# Designing a nanobody against a halobacterial output domain

The target is the Halobacterial output domain-containing protein from Halopiger.

Target sequence: MEYEIDTDESASIAVVRALAAYTEARPEELDPLYNVIDPEALANLIDESKVAVRVEFEYCGYDVAIDAEKVYVDENVE

Starting nanobody, numbered sequentially along the chain: QVQLQESGGGLVQAGESLRLSCAASGGTDSIKEMGWFRQAPGKEREFVASITRSGIILYAMDFVKGRFTISRDNSKNTLYLQMNSLKPEDTAVYYCAAVDAPSLSARASSIDYWGQGTQVTVSS

A model of the two together, with the target as the first chain:
Amino acid sequence: MEYEIDTDESASIAVVRALAAYTEARPEELDPLYNVIDPEALANLIDESKVAVRVEFEYCGYDVAIDAEKVYVDENVE
Amino acid sequence: QVQLQESGGGLVQAGESLRLSCAASGGTDSIKEMGWFRQAPGKEREFVASITRSGIILYAMDFVKGRFTISRDNSKNTLYLQMNSLKPEDTAVYYCAAVDAPSLSARASSIDYWGQGTQVTVSS
Repeated sequence: MEYEIDTDESASIAVVRALAAYTEARPEELDPLYNVIDPEALANLIDESKVAVRVEFEYCGYDVAIDAEKVYVDENVE
Repeated sequence: QVQLQESGGGLVQAGESLRLSCAASGGTDSIKEMGWFRQAPGKEREFVASITRSGIILYAMDFVKGRFTISRDNSKNTLYLQMNSLKPEDTAVYYCAAVDAPSLSARASSIDYWGQGTQVTVSS
């Protein structure tokens, strides 16, 4: 599943929204993002870094990846 | 006392692969994140990839693009960088790096410990 990040949307919010859409849940029903990754640090990396980066982590039991353009959500392989 | 020792560098032809290793020793219980930077002659040290103890992975998008894979031994004392499809522009000294506190930063100024570096040379 791929989620396109809006121009004015922070990376941390985009992750939560992508997960909510993938699982058909409301954002407030998800485990808080800060339990797995610092949301402000993630937003700073993606939105403000001079180096374009891809970040990969596990969230809500799914494999999540994010770059400046998209959030990717996949089932854990295992 | 944290010490980082890189190995696995060398001279290879374009298109070949190398696997770099970094052994960490001395006071390693405090290390939260490890990674790789590289420095070509006349350039600044640049971020390649990192991995936290909790499994968060960062990759530099512009030149890594699925060619490099970072991984860590379950004992958490050894870091690896698998480099596939090597190109002459990958020629650099590769440095192992470590941080006491998680920072999610691709900046060399945030690093607490550096290795000595290992030379990777890719000929055309």

All structures and outcomes here are computed, not measured, with each effect judged by comparing predicted interfaces.

## CDR1 and CDR2

Problem: What does K32F in the binder's CDR1 do?

Solution: Predicted binding stays about the same. Neither lysine nor phenylalanine makes steady contact with the target, so the ring gains no partner. The starting design remains the baseline.

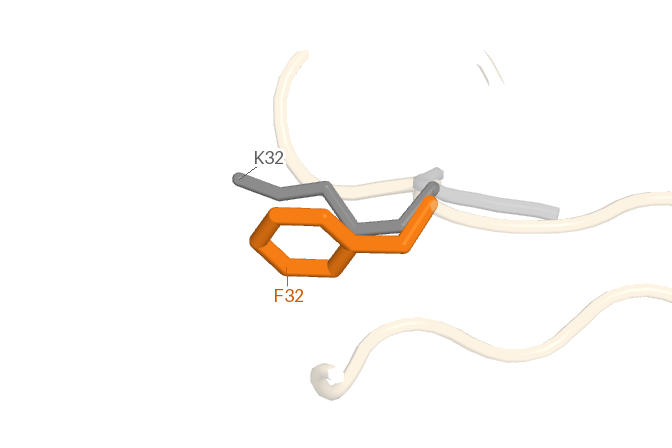
K32F, with no target residue near enough to draw; close-ups show old side chains in gray, new ones in orange and target residues in blue. Dashes in these pictures mark polar contacts in a single prediction; the text goes by what most predictions agree on, which may be fewer bonds.

Problem: How does the binder fare with G55F and I56R in CDR2?

Solution: This candidate is expected to be a much weaker binder and is dropped. In the baseline, G55 grazes target E56, while I56 rests against target I37 and F57. The candidate has no reliable pose. A charge on that hydrophobic patch could be responsible, as could a ring in place of flexible glycine.

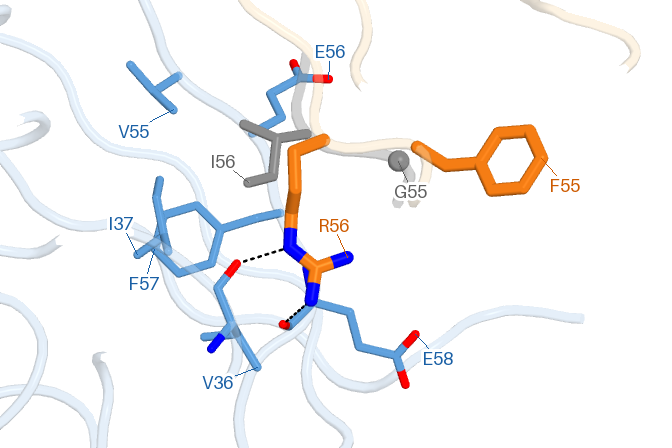
G55F and I56R near target V36, I37, V55, E56, F57 and E58.

Problem: What follows from I57D in CDR2?

Solution: A much weaker binder is expected, so I57 stays. The backbone hydrogen bond to target E56 survives, and binder L58 gains contact with target V53, but aspartate puts a negative charge beside the glutamate. Repulsion may contribute, along with the loss of a larger hydrocarbon side chain.

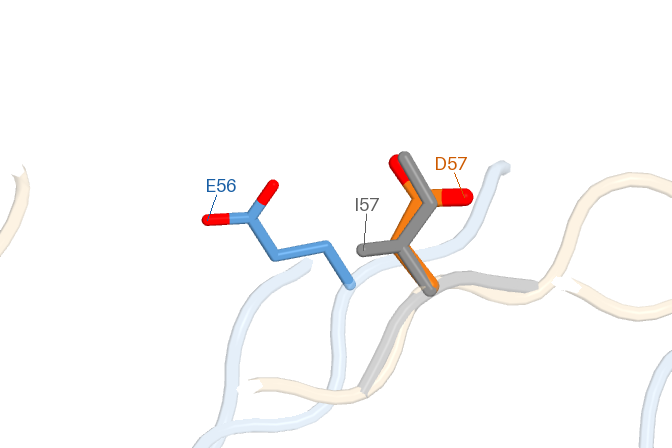
I57D beside target E56.

Problem: What about G55Y with Y59D, both in CDR2?

Solution: The pair is expected to bind far more weakly and is set aside. Binder Y55 only brushes target E56, as glycine did. D59 keeps the backbone hydrogen bond to target R54, but replaces tyrosine's packing on E56 with a like charge. Binder L58 also trades target V55 for V53. The aspartate is a plausible cause, though it is not tested alone.

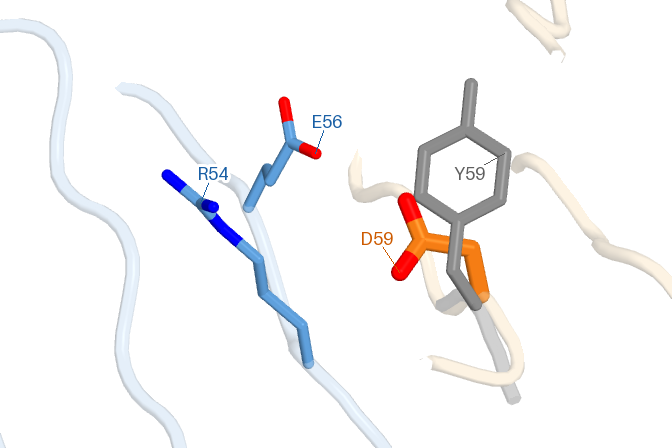
Y59D with target R54 and E56.

## CDR3 and the CDR2 strand

Problem: How do Y59A in CDR2 and S103V in CDR3 affect the binder?

Solution: They are expected to weaken binding greatly, and neither is kept. Alanine preserves the backbone bond to target R54 but no longer lies against E56, while binder position 103 has no steady contact either way. The pose shifts, separating binder L58 from target V55 and binder L104 from target A41. The tyrosine may help hold the binder in place.

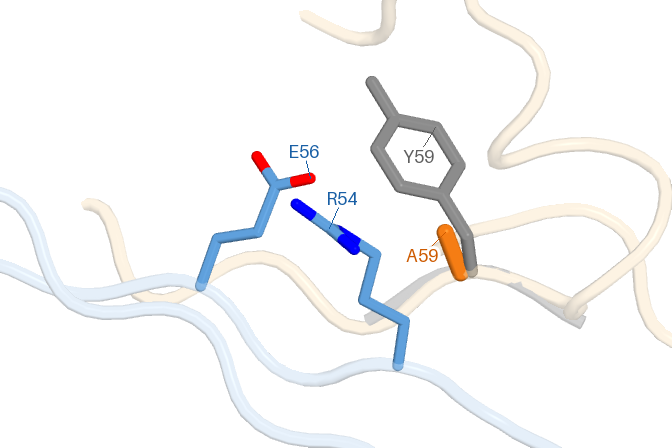
Y59A with target R54 and E56.

Problem: What happens with L104S and A106I in CDR3?

Solution: The result is expected to be a weaker binder, leaving the baseline unchanged. Leucine packs against target I37 and A41, whereas the small, polar serine makes no steady contact. Binder I106 adds target S49 and V51 to alanine's neighbours, L45 and V53, but touches them all only lightly. That probably cannot make up for the lost leucine.

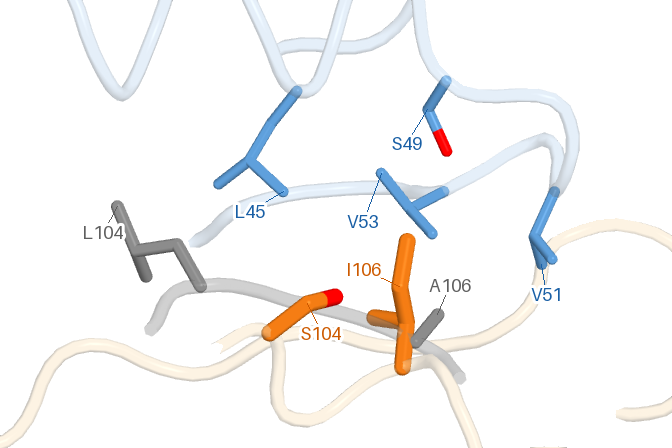
L104S and A106I near target L45, S49, V51 and V53, with the old binder laid onto the new pose.

Problem: What is the effect of I57P in CDR2?

Solution: Much weaker binding is expected, and the mutation is discarded. No dependable pose emerges. Binder I57 pairs its backbone with target E56, and proline, which lacks an amide hydrogen and restricts the backbone, probably disrupts that pairing.

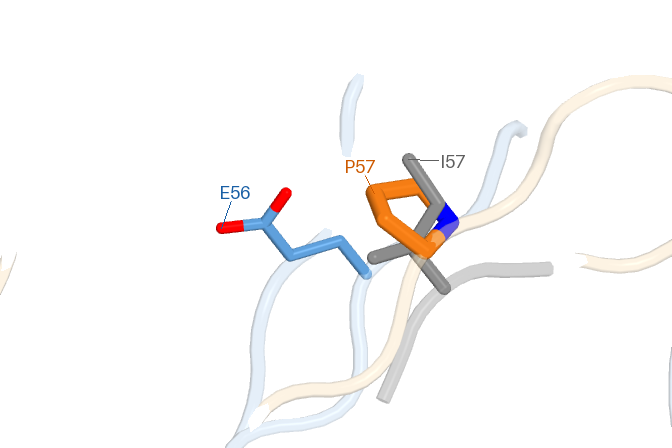
I57P by target E56, with the candidate laid onto the baseline's pose.

Problem: How do I57Y and L58N work together in CDR2?

Solution: This too is expected to be a far weaker binder and goes no further. In the baseline, I57 bonds to the backbone of target E56 and L58 sits against target L45 and V55. The candidate cannot be placed with confidence. Polar asparagine seems ill suited to those hydrocarbon neighbours, but the tyrosine may share the blame.

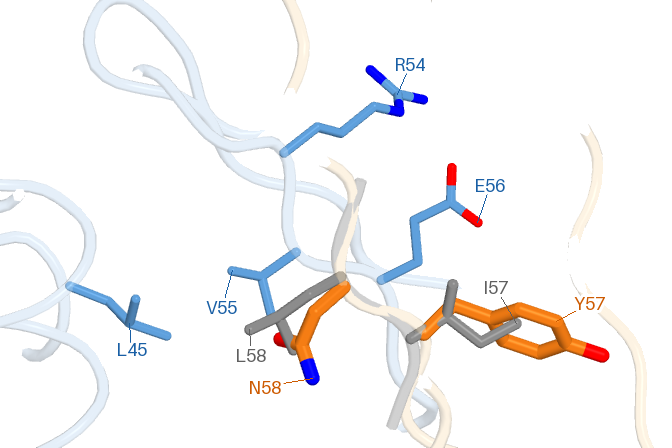
I57Y and L58N near target L45, R54, V55 and E56, with the candidate laid onto the baseline's pose.

Problem: What comes of I56M and Y59L in CDR2?

Solution: The candidate is expected to bind much more weakly and is not adopted. Methionine adds target V36 and V55 to isoleucine's contacts with I37 and F57, and binder L58 picks up target V53. L59 keeps the backbone bond to target R54 but packs on that residue instead of E56. Losing the tyrosine may outweigh these gains, though the two mutations cannot be separated.

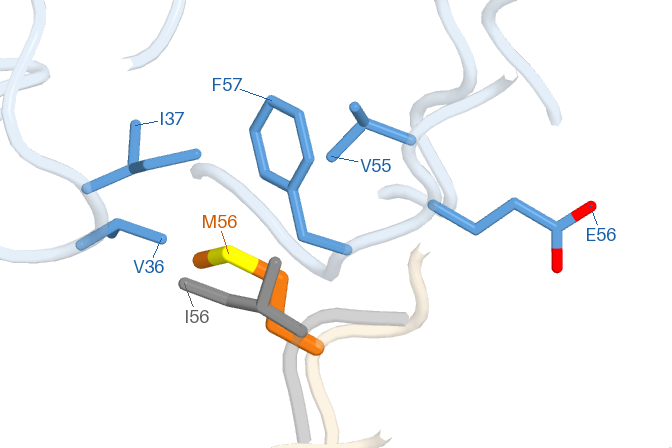
I56M among target V36, I37, V55, E56 and F57.

Problem: What does I57K do in CDR2?

Solution: It is expected to be neither a stronger nor a weaker binder, so I57 stays. The backbone bond to target E56 persists, and no salt bridge appears despite the opposite charges. Lysine's long hydrocarbon stem may stand in for isoleucine.

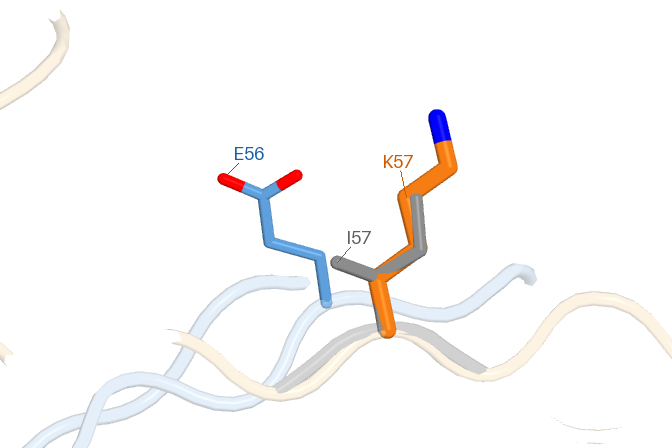
I57K beside target E56.

## CDR3 and neighbouring CDR2

Problem: How does D100L in CDR3 change things?

Solution: This candidate is expected to be a stronger binder and becomes the baseline. Neither aspartate nor leucine touches the target steadily, so direct contacts do not explain the gain. An effect on the loop's shape is possible, since binder A106 now packs against target V51. Binder I56 now rests on target I37 alone.

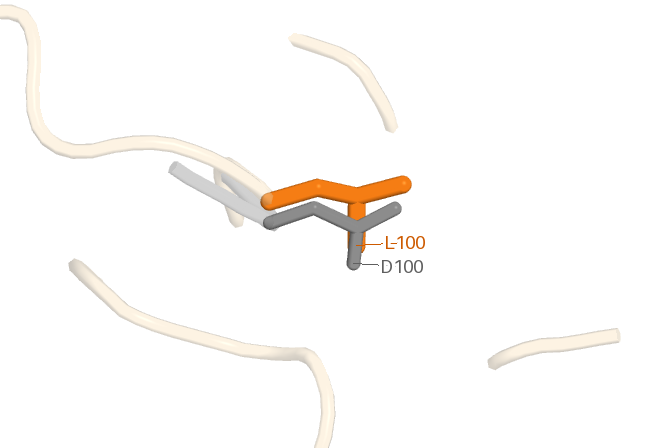
D100L, with no target residue near enough to draw.

Problem: What do Y59F in CDR2 and A106G in CDR3 do to this baseline?

Solution: They are expected to make a much weaker binder and are left out. Baseline Y59 bonds to target R54 and lies on E56, while A106 meets target V51. The candidate has no trustworthy pose. It loses a hydroxyl and a methyl group and gains loop flexibility, any of which could matter.

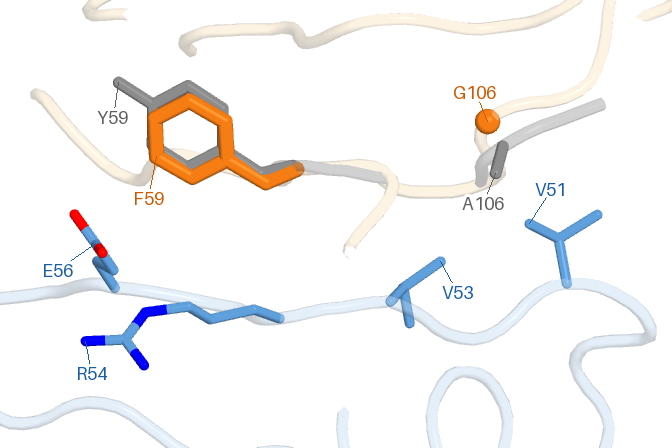
Y59F and A106G near target V51, V53, R54 and E56.

Problem: What about I56R in CDR2 with L104Q in CDR3?

Solution: Binding is expected to be far weaker, so the baseline stands. Both original side chains press on target I37, and L104 also meets target A41. No convincing pose remains after the swap. Charged and polar replacements probably suit this hydrophobic surface poorly.

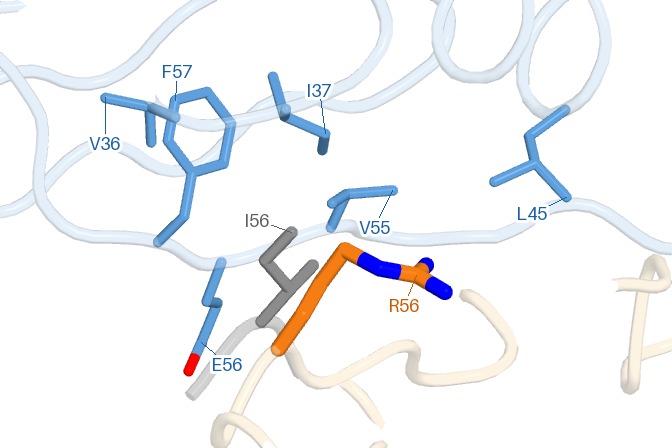
I56R near target V36, I37, L45, V55, E56 and F57.

Problem: How does the binder respond to I57V and Y59F in CDR2?

Solution: A much weaker binder is expected, and both mutations are dropped. The backbone bonds to target E56 and R54 remain, and phenylalanine lies on E56 as tyrosine did. Only binder A106's contact with target V51 is lost, which hardly explains so large a fall. The missing hydroxyl or the shorter side chain at 57 may be involved.

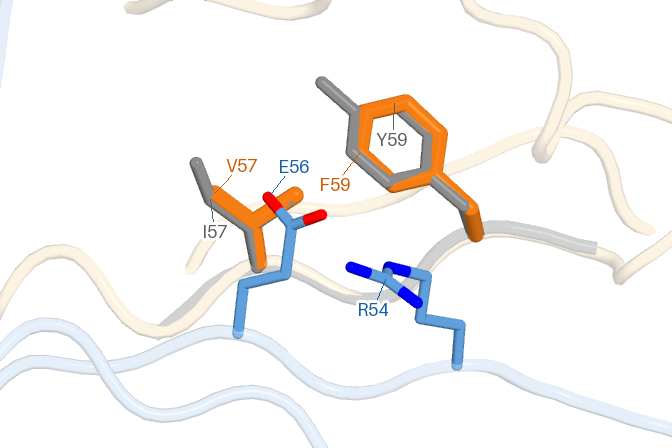
I57V and Y59F with target R54 and E56.

Problem: What does I57S alone do in CDR2?

Solution: It is expected to weaken binding sharply and is not kept. The backbone bond to target E56 holds and binder L58 gains target V53, but binder A106 leaves target V51. Serine is uncharged, so repulsion is not needed for a loss here. Together with I57D and I57K, this suggests that a substantial hydrocarbon portion helps support the strand.

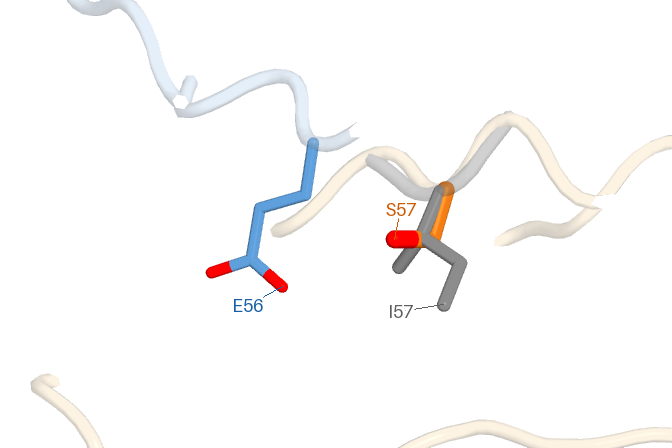
I57S beside target E56.

## Binder positions 58 and 106

Problem: What results from L58I in CDR2 and A106V in CDR3?

Solution: The pair is expected to give a stronger binder and joins D100L in the baseline. I58 keeps leucine's contacts with target L45 and V55 and adds V53. V106 keeps target V51 and adds L45. The two branched side chains seem to fill this hydrophobic patch better, though neither can be credited alone.

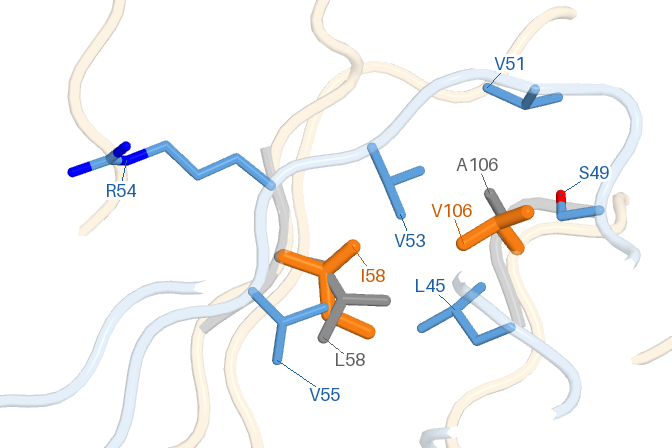
L58I and A106V near target L45, S49, V51, V53, R54 and V55.

Problem: What does I58V then do in CDR2?

Solution: Predicted binding is essentially unchanged, and I58 stays. Valine reaches the same target residues, L45, V53 and V55, so isoleucine's extra carbon appears dispensable.

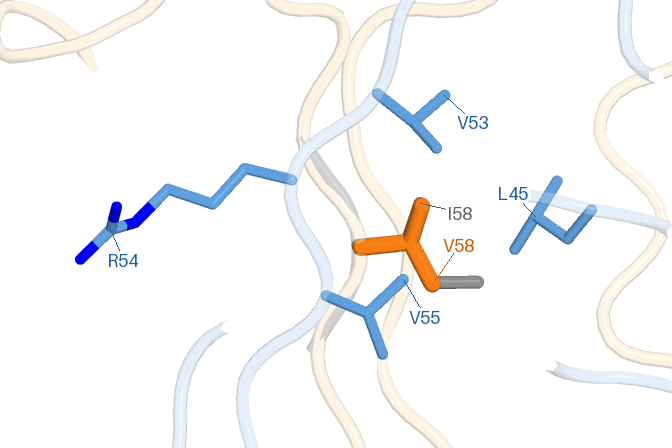
I58V with target L45, V53, R54 and V55.

## What the target wants

The best design carries L58I, D100L and A106V. It has a confidently predicted interface and is expected to be a stronger binder than the start.

Final sequence: QVQLQESGGGLVQAGESLRLSCAASGGTDSIKEMGWFRQAPGKEREFVASITRSGIIIYAMDFVKGRFTISRDNSKNTLYLQMNSLKPEDTAVYYCAAVLAPSLSVRASSIDYWGQGTQVTVSS

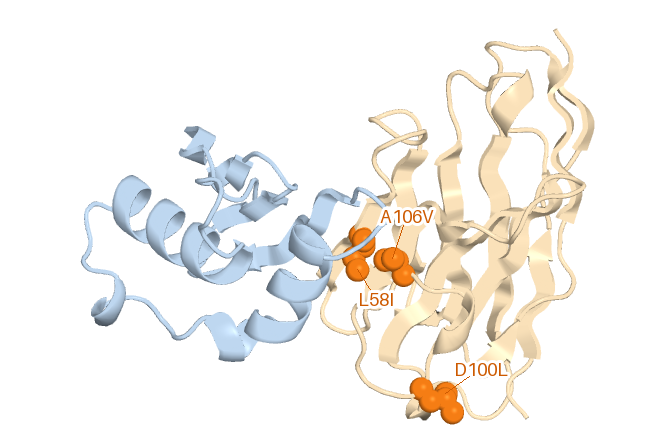
The whole final complex, with the target in pale blue, the binder in pale orange and side chains that differ from the start as orange spheres.

The predictions favor a binder that pairs its backbone with the target's strand, joining binder I57, Y59 and framework M61 to target E56, R54 and A52, respectively. M61 also packs against target A52, V53, R54 and D67, though it is never varied. Side chains matter along this strand too. Position 57 does best with isoleucine or lysine. Position 59 appears to want tyrosine, since every replacement fares poorly, although each comes with a second mutation.

Beside the strand, the predictions favor hydrophobic side chains: binder I56 and L104 on target I37, isoleucine or valine at binder 58 on target L45, V53 and V55, and binder V106 on target L45 and V51. Leucine is preferred to aspartate at binder 100, despite making no steady contact.

They argue against aspartate near target E56 and against proline or serine at binder 57. On the evidence of paired mutations, polar or charged residues at binder 56, 58 and 104 are also best avoided.